Researcher: A glutamate on one helix of this site lies within reach of every binding loop of the nanobody. It belongs to our target, a bacterial carboxymuconolactone decarboxylase-like domain-containing protein.

The target sequence is: MSDITELHQALLARVFDTNATAPLELRRAAFEDTGLDEPISTLIDTVALRSYRVTDEDISATRAAGLSEDQIFEIVVCAAVGQATRQYTSALEALAAAGERGKP

The starting nanobody is: EVQLVESGGGLVQPGGSLRLSCAASGFTLSNIWGIGWVRRAPGKGEELVARLSLLTGSTYYADSVKGRFTISADISKNTAYLQMNSLRVEDTAVYYCARVNNLGRGRETVDIWGQGTLVTVSS

Folding the sequences together gives this model.
């Protein structure tokens, strides 16, 4: 448990605490999956929920909106980590709820 | 058990300051999405005053409090804070600490509420 928590914190530190090419506010928005305009919002939603459906057109539209390849990579990683975090948190809540129901 | 317990409310004059505290027990602030402060004035609905994400560091403030209120947290004390400066009579309300979850696609929910602490701003 503490090992997983430490790895998760290290991952968050990596995506938010570096001199990245994408602005911090954009990386936060991608992680949170909120407050993004088209076409970035479509790319981020797709990465978070249906990553296998990301298309060349999604990438091309985002580049046309003015993001570099490095910036796109960074926000895609943030989106993936954000969704993994939401799923991890949901699983912990489900485990806690199951423990409450199973207590003597 | 999982709890949020607020403290620091009271009577203060307009222009004054208060710091509200929200102590968490039964879980750690390091593992949650966020903490927020919601206020309810008599005869009025709930207003989300401020929210801090403990995972991203992002903050939200209602327009009515921007520049006057600051939300923060101390992980080592498992406590969140709302520093309220330049208080006005219209800030009078019961202030609730809330654990906030992010569901993606712009959605946030509250799953734990504190009991509330009364702030009265009056001459």
């Amino acid at each position: 448990m503490s090992d997983i928590t430490e790895l998760h914190q290290a991952l968050l530190a990596r995506v938010f605490d570096t001199n990245a090419t994408a602005p911090l506010e954009l990386r936060r928005a991608a992680f949170e999956d909120t407050g993004l305009d088209e076409p970035i919002s479509t790319l981020i939603d797709t990465v978070a929920l249906r990553s296998y459906r990301v298309t060349d057109e999604d990438i091309s539209a985002t580049r046309a909106a003015g993001l570099s390849e490095d910036q796109i990579f960074e926000i895609v990683v943030c989106a993936a980590v954000g969704q993994a975090t939401r799923q991890y948190t949901s699983a912990l809540e489900a485990l806690a709820a199951a423990g409450e129901r199973g207590k003597p | 058990e999982v709890q949020l317990v607020e403290s620091g409310g009271g009577l203060v004059q307009p222009g004054g300051s208060l710091r509200l505290s929200c102590a968490a027990s039964g879980f750690t602030l390091s593992n949650i999405w966020g903490i927020g402060w919601v206020r309810r004035a008599p005869g009025k609905g709930e207003e989300l005053v401020a929210r801090l994400s403990l995972l991203t560091g992002s903050t939200y403030y209602a327009d009515s409090v921007k520049g006057r209120f600051t939300i923060s947290a101390d992980i080592s004390k498992n406590t969140a804070y709302l520093q309220m400066n330049s208080l006005r009579v219209e800030d009078t309300a019961v202030y609730y600490c809330a654990r906030v979850n992010n569901l993606g696609r712009g959605r946030e929910t509250v799953d734990i509420w504190g009991q509330g602490t009364l702030v009265t701003v009056s001459s």

How do they meet?

Modeller: Every structure and binding outcome here comes from prediction, not measurement. Numbering each chain sequentially, with no antibody scheme, that glutamate is E32. The binder's W33, T56, S58 and N102 surround it, while CDR3 hydrogen-bonds to the neighbouring target D33. Each variant is compared with its parent, the best design so far.

Researcher: What does R105→G do in CDR3?

Modeller: It gives a poorer predicted binder. R105 hydrogen-bonds through its backbone to target D33 and rests against target L49. Glycine removes the side chain and may loosen the loop, though the variant cannot be placed reliably.

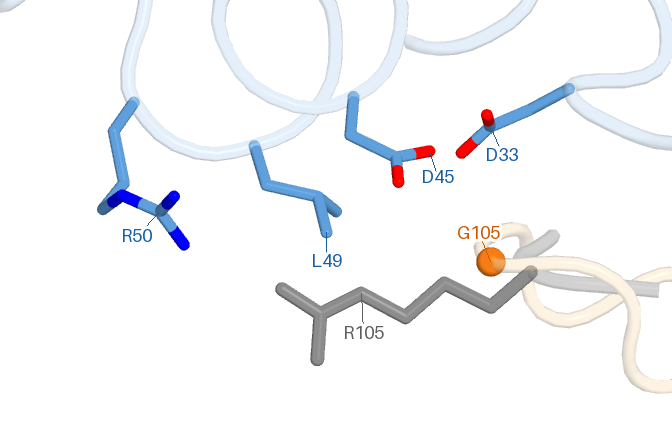
R105→G, with the old side chain in gray, the new residue in orange and target D33, D45, L49 and R50 in blue. Here and below, any dashes link polar atoms that lie close in one sampled model; the text goes by what most predictions agree on, which may be fewer bonds.

Researcher: And G106→L, next door?

Modeller: This is also a poorer predicted binder. G106 shares a backbone hydrogen bond with target D33. Leucine's pose is uncertain, but a side chain may hinder that close approach.

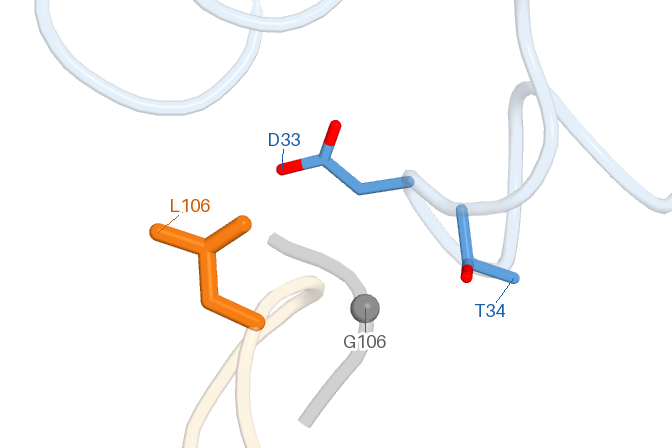
G106→L laid onto the parent's pose, with target D33 and T34.

Researcher: What about R105→W?

Modeller: The variant is a poorer predicted binder, with no dependable pose. Bulk alone apparently cannot replace arginine's long, flexible, positive side chain beside target D33 and L49.

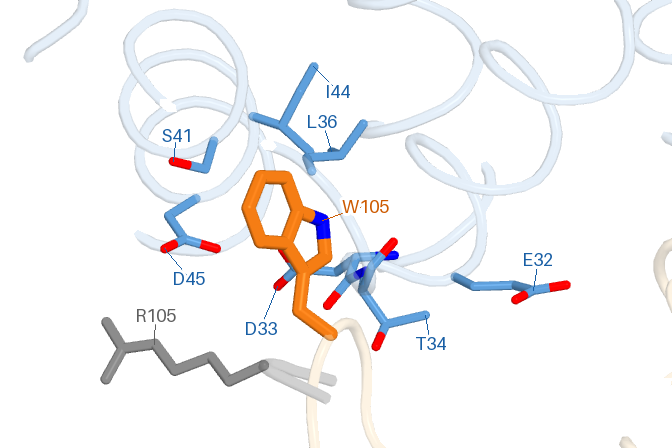
R105→W laid onto the parent's pose, with target residues including E32, D33 and D45.

Researcher: How does G104→W fare in the same loop?

Modeller: Tryptophan makes a poorer predicted binder. G104 only grazes target E32, D33 and R86, and the variant's placement is unresolved, so contacts do not explain the loss.

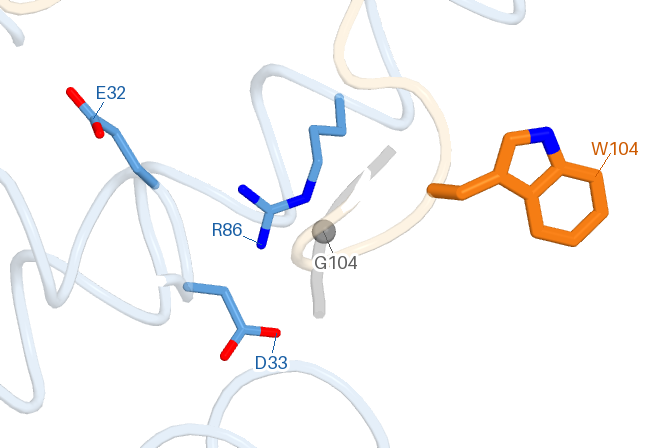
G104→W superimposed on the parent's pose, near target E32, D33 and R86.

Researcher: In CDR2, what comes of T56→F?

Modeller: A poorer predicted binder. T56 nestles against target F16, F31 and E32, hydrogen-bonding to E32 and, through its backbone, to target R28. No clear pose emerges for phenylalanine, which lacks the hydroxyl and may be too large.

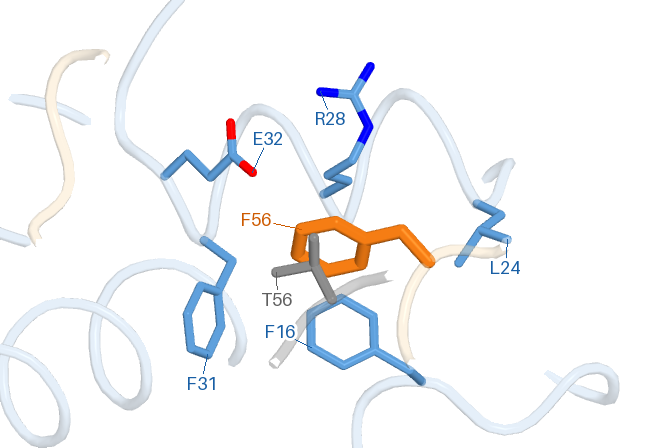
T56→F among target F16, R28, F31 and E32.

Researcher: And S58→N, further along CDR2?

Modeller: That is a better predicted binder, and it becomes the parent. Serine's hydrogen bond to target E32 gives way to packing against target R28 and E32. Meanwhile, binder W33 leaves E32, settles against target T85 and R86, and hydrogen-bonds to T89, so part of the benefit may be indirect.

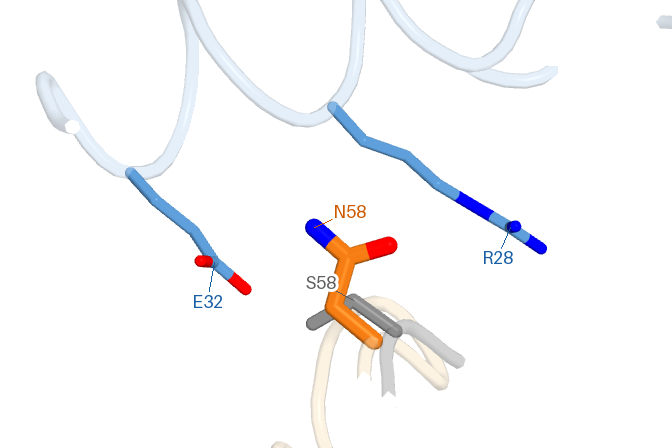
S58→N beside target R28 and E32.

Researcher: What happens with N31→S in CDR1?

Modeller: It is a far poorer predicted binder. N31 merely brushes target T5, and the serine variant has no trustworthy placement, leaving so large a drop unexplained.

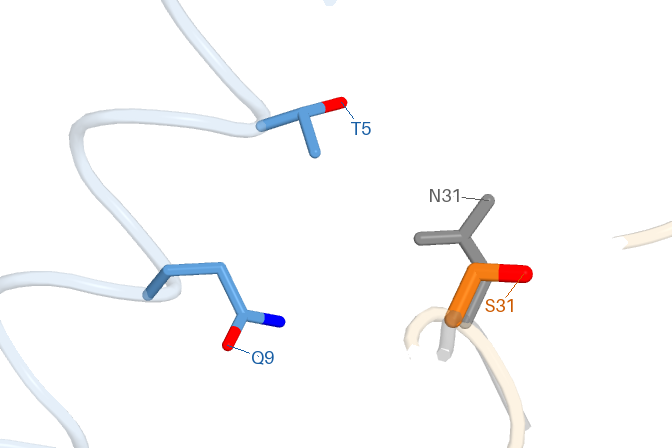
N31→S with target T5 and Q9.

Researcher: Back in CDR3, what of R105→N?

Modeller: Asparagine yields a much poorer predicted binder, whose pose is uncertain. The bonds to target D33 use the binder's backbone, yet glycine, tryptophan and asparagine all fall short. Arginine's reach toward target L49, or its charge near these acidic residues, probably matters.

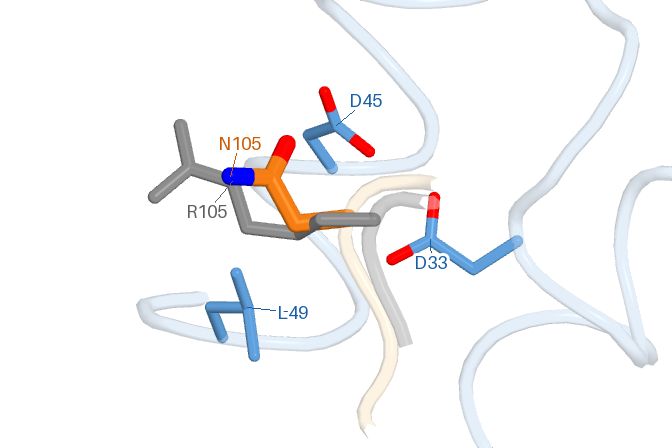
R105→N with target D33, D45 and L49.

Researcher: And W33→P in CDR1?

Modeller: It is a far poorer predicted binder. The tryptophan spans target F31, T85, R86 and T89, hydrogen-bonding to the last. Proline has neither that broad surface nor a hydrogen-bond donor, and the variant finds no convincing position.

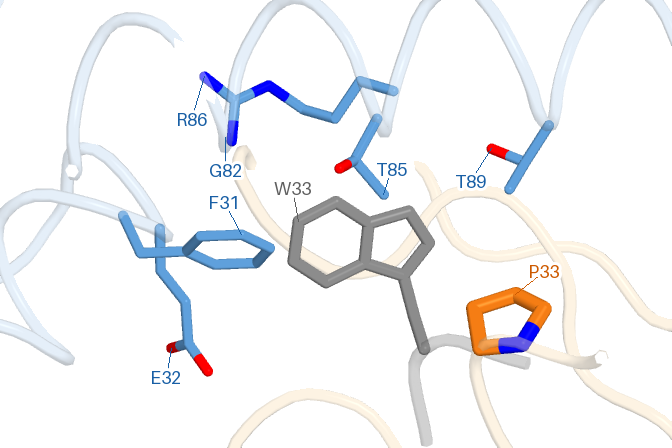
W33→P facing target F31, T85, R86 and T89.

Researcher: What does G104→N give?

Modeller: A much poorer predicted binder, again without a reliable pose. With only glancing contacts to lose, I suspect the loop needs glycine's small size or backbone freedom.

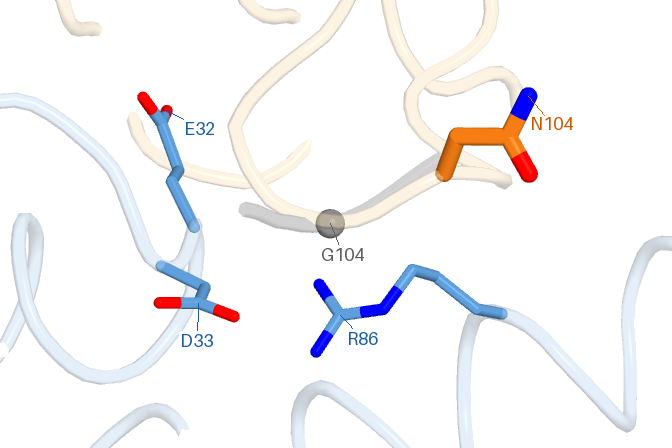
G104→N laid onto the parent's pose, near target E32, D33 and R86.

Researcher: How about G106→I?

Modeller: This too is a far poorer predicted binder. Its geometry is unresolved, but isoleucine, like leucine, may disturb the backbone pairing with target D33.

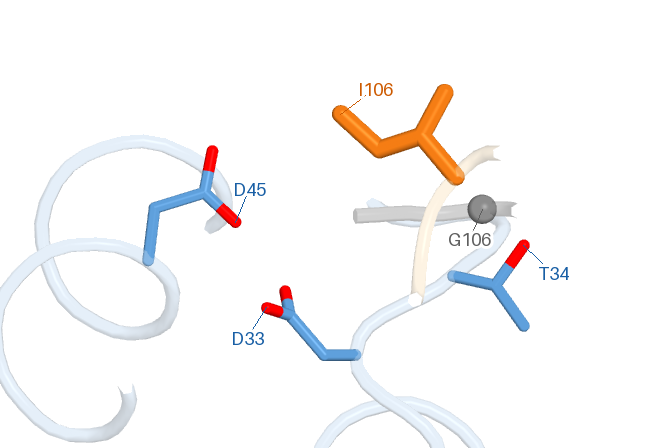
G106→I with target D33, T34 and D45.

Researcher: What does L55→Y do in CDR2?

Modeller: It makes a better predicted binder and is carried forward with N58. Leucine touches target L12 and F31. Tyrosine keeps both, extends to H8 and T85, and hydrogen-bonds to T89, which binder W33 stops doing. A ring tipped with a hydroxyl seems to suit this greasy patch with a polar edge. Elsewhere, binder N31, W33 and R105 gain packing against target L92, E32 and D45, respectively.

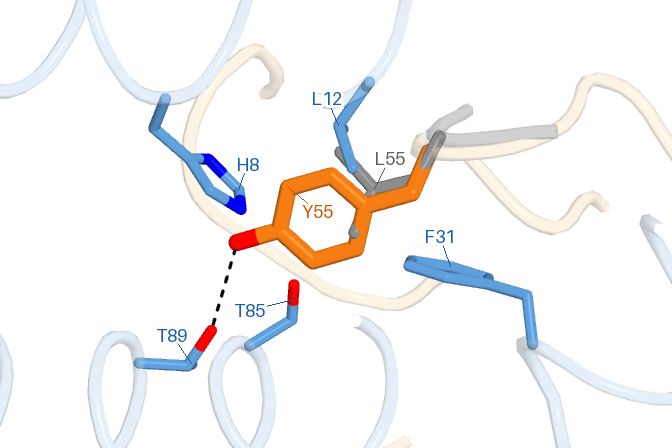
L55→Y among target H8, L12, F31, T85 and T89.

Researcher: And G104→S on that parent?

Modeller: The result is a far poorer predicted binder. Serine makes no lasting target contact. Binder R105 gains a salt bridge to target D33, and binder S30 a backbone hydrogen bond to target Q9. However, W33 loses its packing with target E32 and T89, and N102 its hydrogen bond to target R86. Even a small side chain here may reshape the loop and shift the interface.

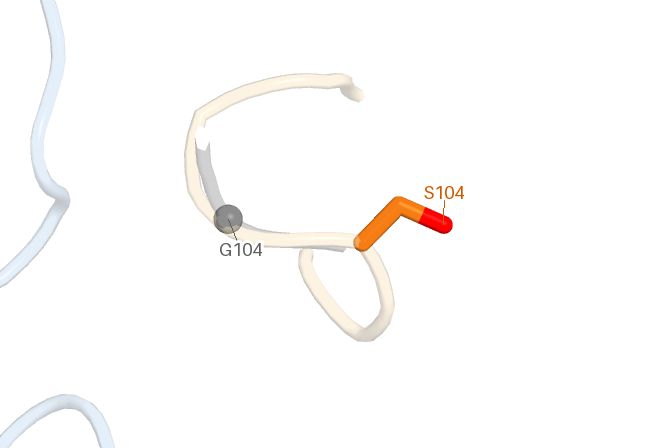
G104→S with the parent laid onto the new pose, and no target residue near enough to draw.

Researcher: What follows from Y55→W?

Modeller: A much poorer predicted binder. Tryptophan touches the same target residues as tyrosine but lacks the hydrogen bond to T89. Binder N31, W33 and R105 also lose some packing. Since leucine lacks that bond too, tyrosine's hydroxyl and fit probably matter more than size.

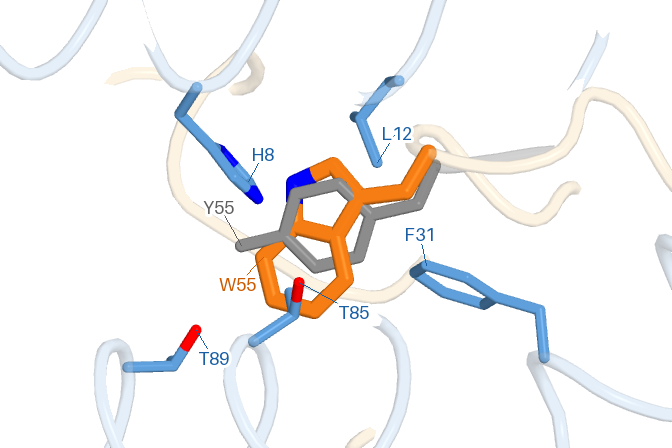
Y55→W among target H8, L12, F31, T85 and T89.

Researcher: How does S53→R fare, also in CDR2?

Modeller: It is a better predicted binder and becomes the parent. Serine hydrogen-bonds to target E32, whereas arginine lies against it, forms a salt bridge and reaches on to hydrogen-bond with target T34. Pairing the glutamate's charge plausibly helps, as may new contacts between binder V2 and target E100. The gain comes despite lost hydrogen bonds from binder T56 to target R28 and from binder N102 to target R86.

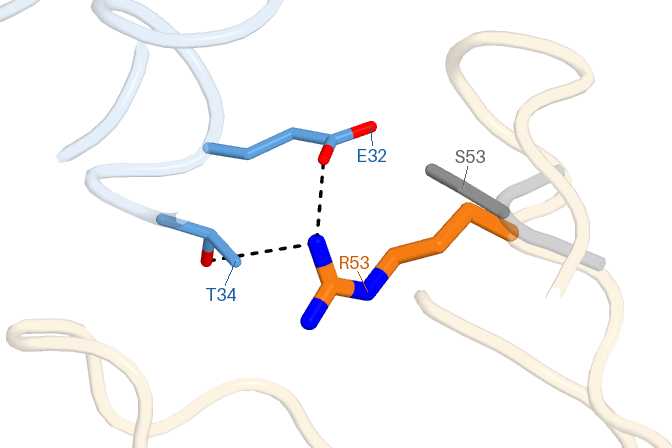
S53→R beside target E32 and T34.

Researcher: What about W33→L?

Modeller: Leucine gives a far poorer predicted binder that cannot be placed with confidence. Although hydrophobic, it presumably cannot stretch from target F31 and E32 across to T85, R86 and T89 as tryptophan does.

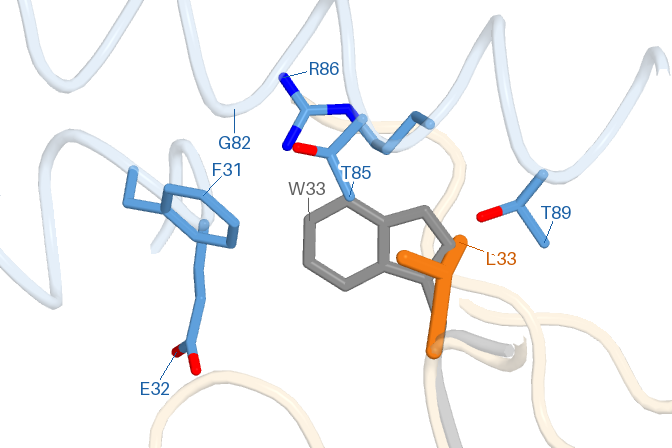
W33→L facing target F31, E32, T85, R86 and T89.

Researcher: And N31→L?

Modeller: That variant is a poorer predicted binder. Asparagine sits against target L92, while leucine meets target T5 instead. The hydrogen bond to target T89 passes from binder Y55 back to W33, and binder V2 loses target E100, suggesting a less favorable seating overall.

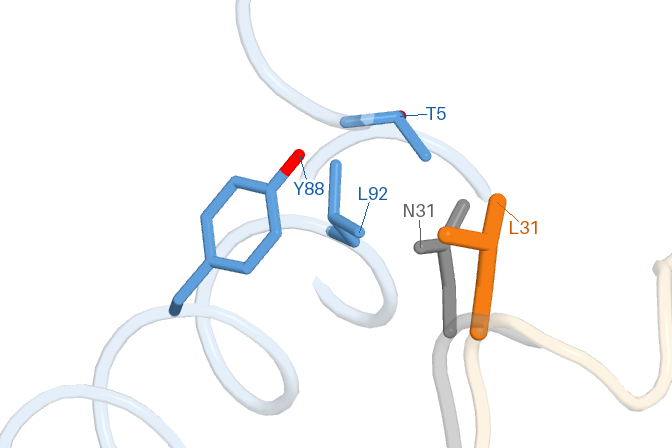
N31→L with target T5, Y88 and L92.

Researcher: Which design ranks highest overall?

Modeller: The one carrying S58→N, L55→Y and S53→R. It is a far better predicted binder than the start, although confidence in its modelled interface is only moderate.

Its sequence is: EVQLVESGGGLVQPGGSLRLSCAASGFTLSNIWGIGWVRRAPGKGEELVARLRLYTGNTYYADSVKGRFTISADISKNTAYLQMNSLRVEDTAVYYCARVNNLGRGRETVDIWGQGTLVTVSS

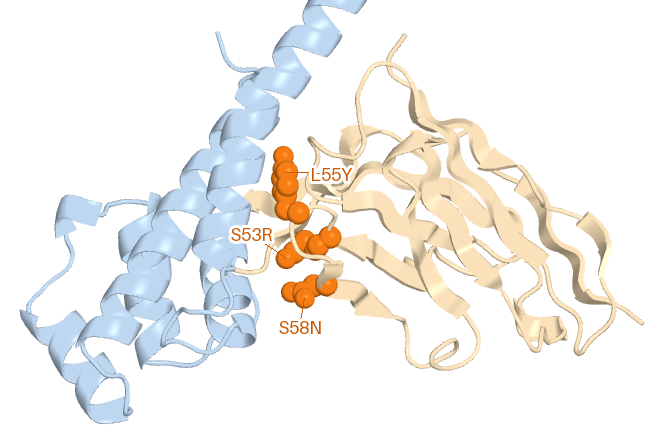
The whole final complex, with the target pale blue, the binder pale orange and the side chains that differ from the start as orange spheres.

Researcher: So what does this target want from a binder?

Modeller: The predictions favor polar and positive partners around target E32: arginine at binder position 53, threonine at 56 and asparagine at 58. Across target F31, T85 and T89, they favor particular aromatics, a broad tryptophan at binder position 33 and a hydrogen-bonding tyrosine at 55. Beside target D33, they favor the binder's G104, R105 and G106, with the latter pair supplying backbone hydrogen bonds.

They disfavor adding side chains to those glycines, replacing R105, shrinking W33, or putting phenylalanine at 56 or tryptophan at 55. They also prefer asparagine to serine or leucine at binder position 31, which, like 104, shows that a residue with little target contact is not necessarily free to change.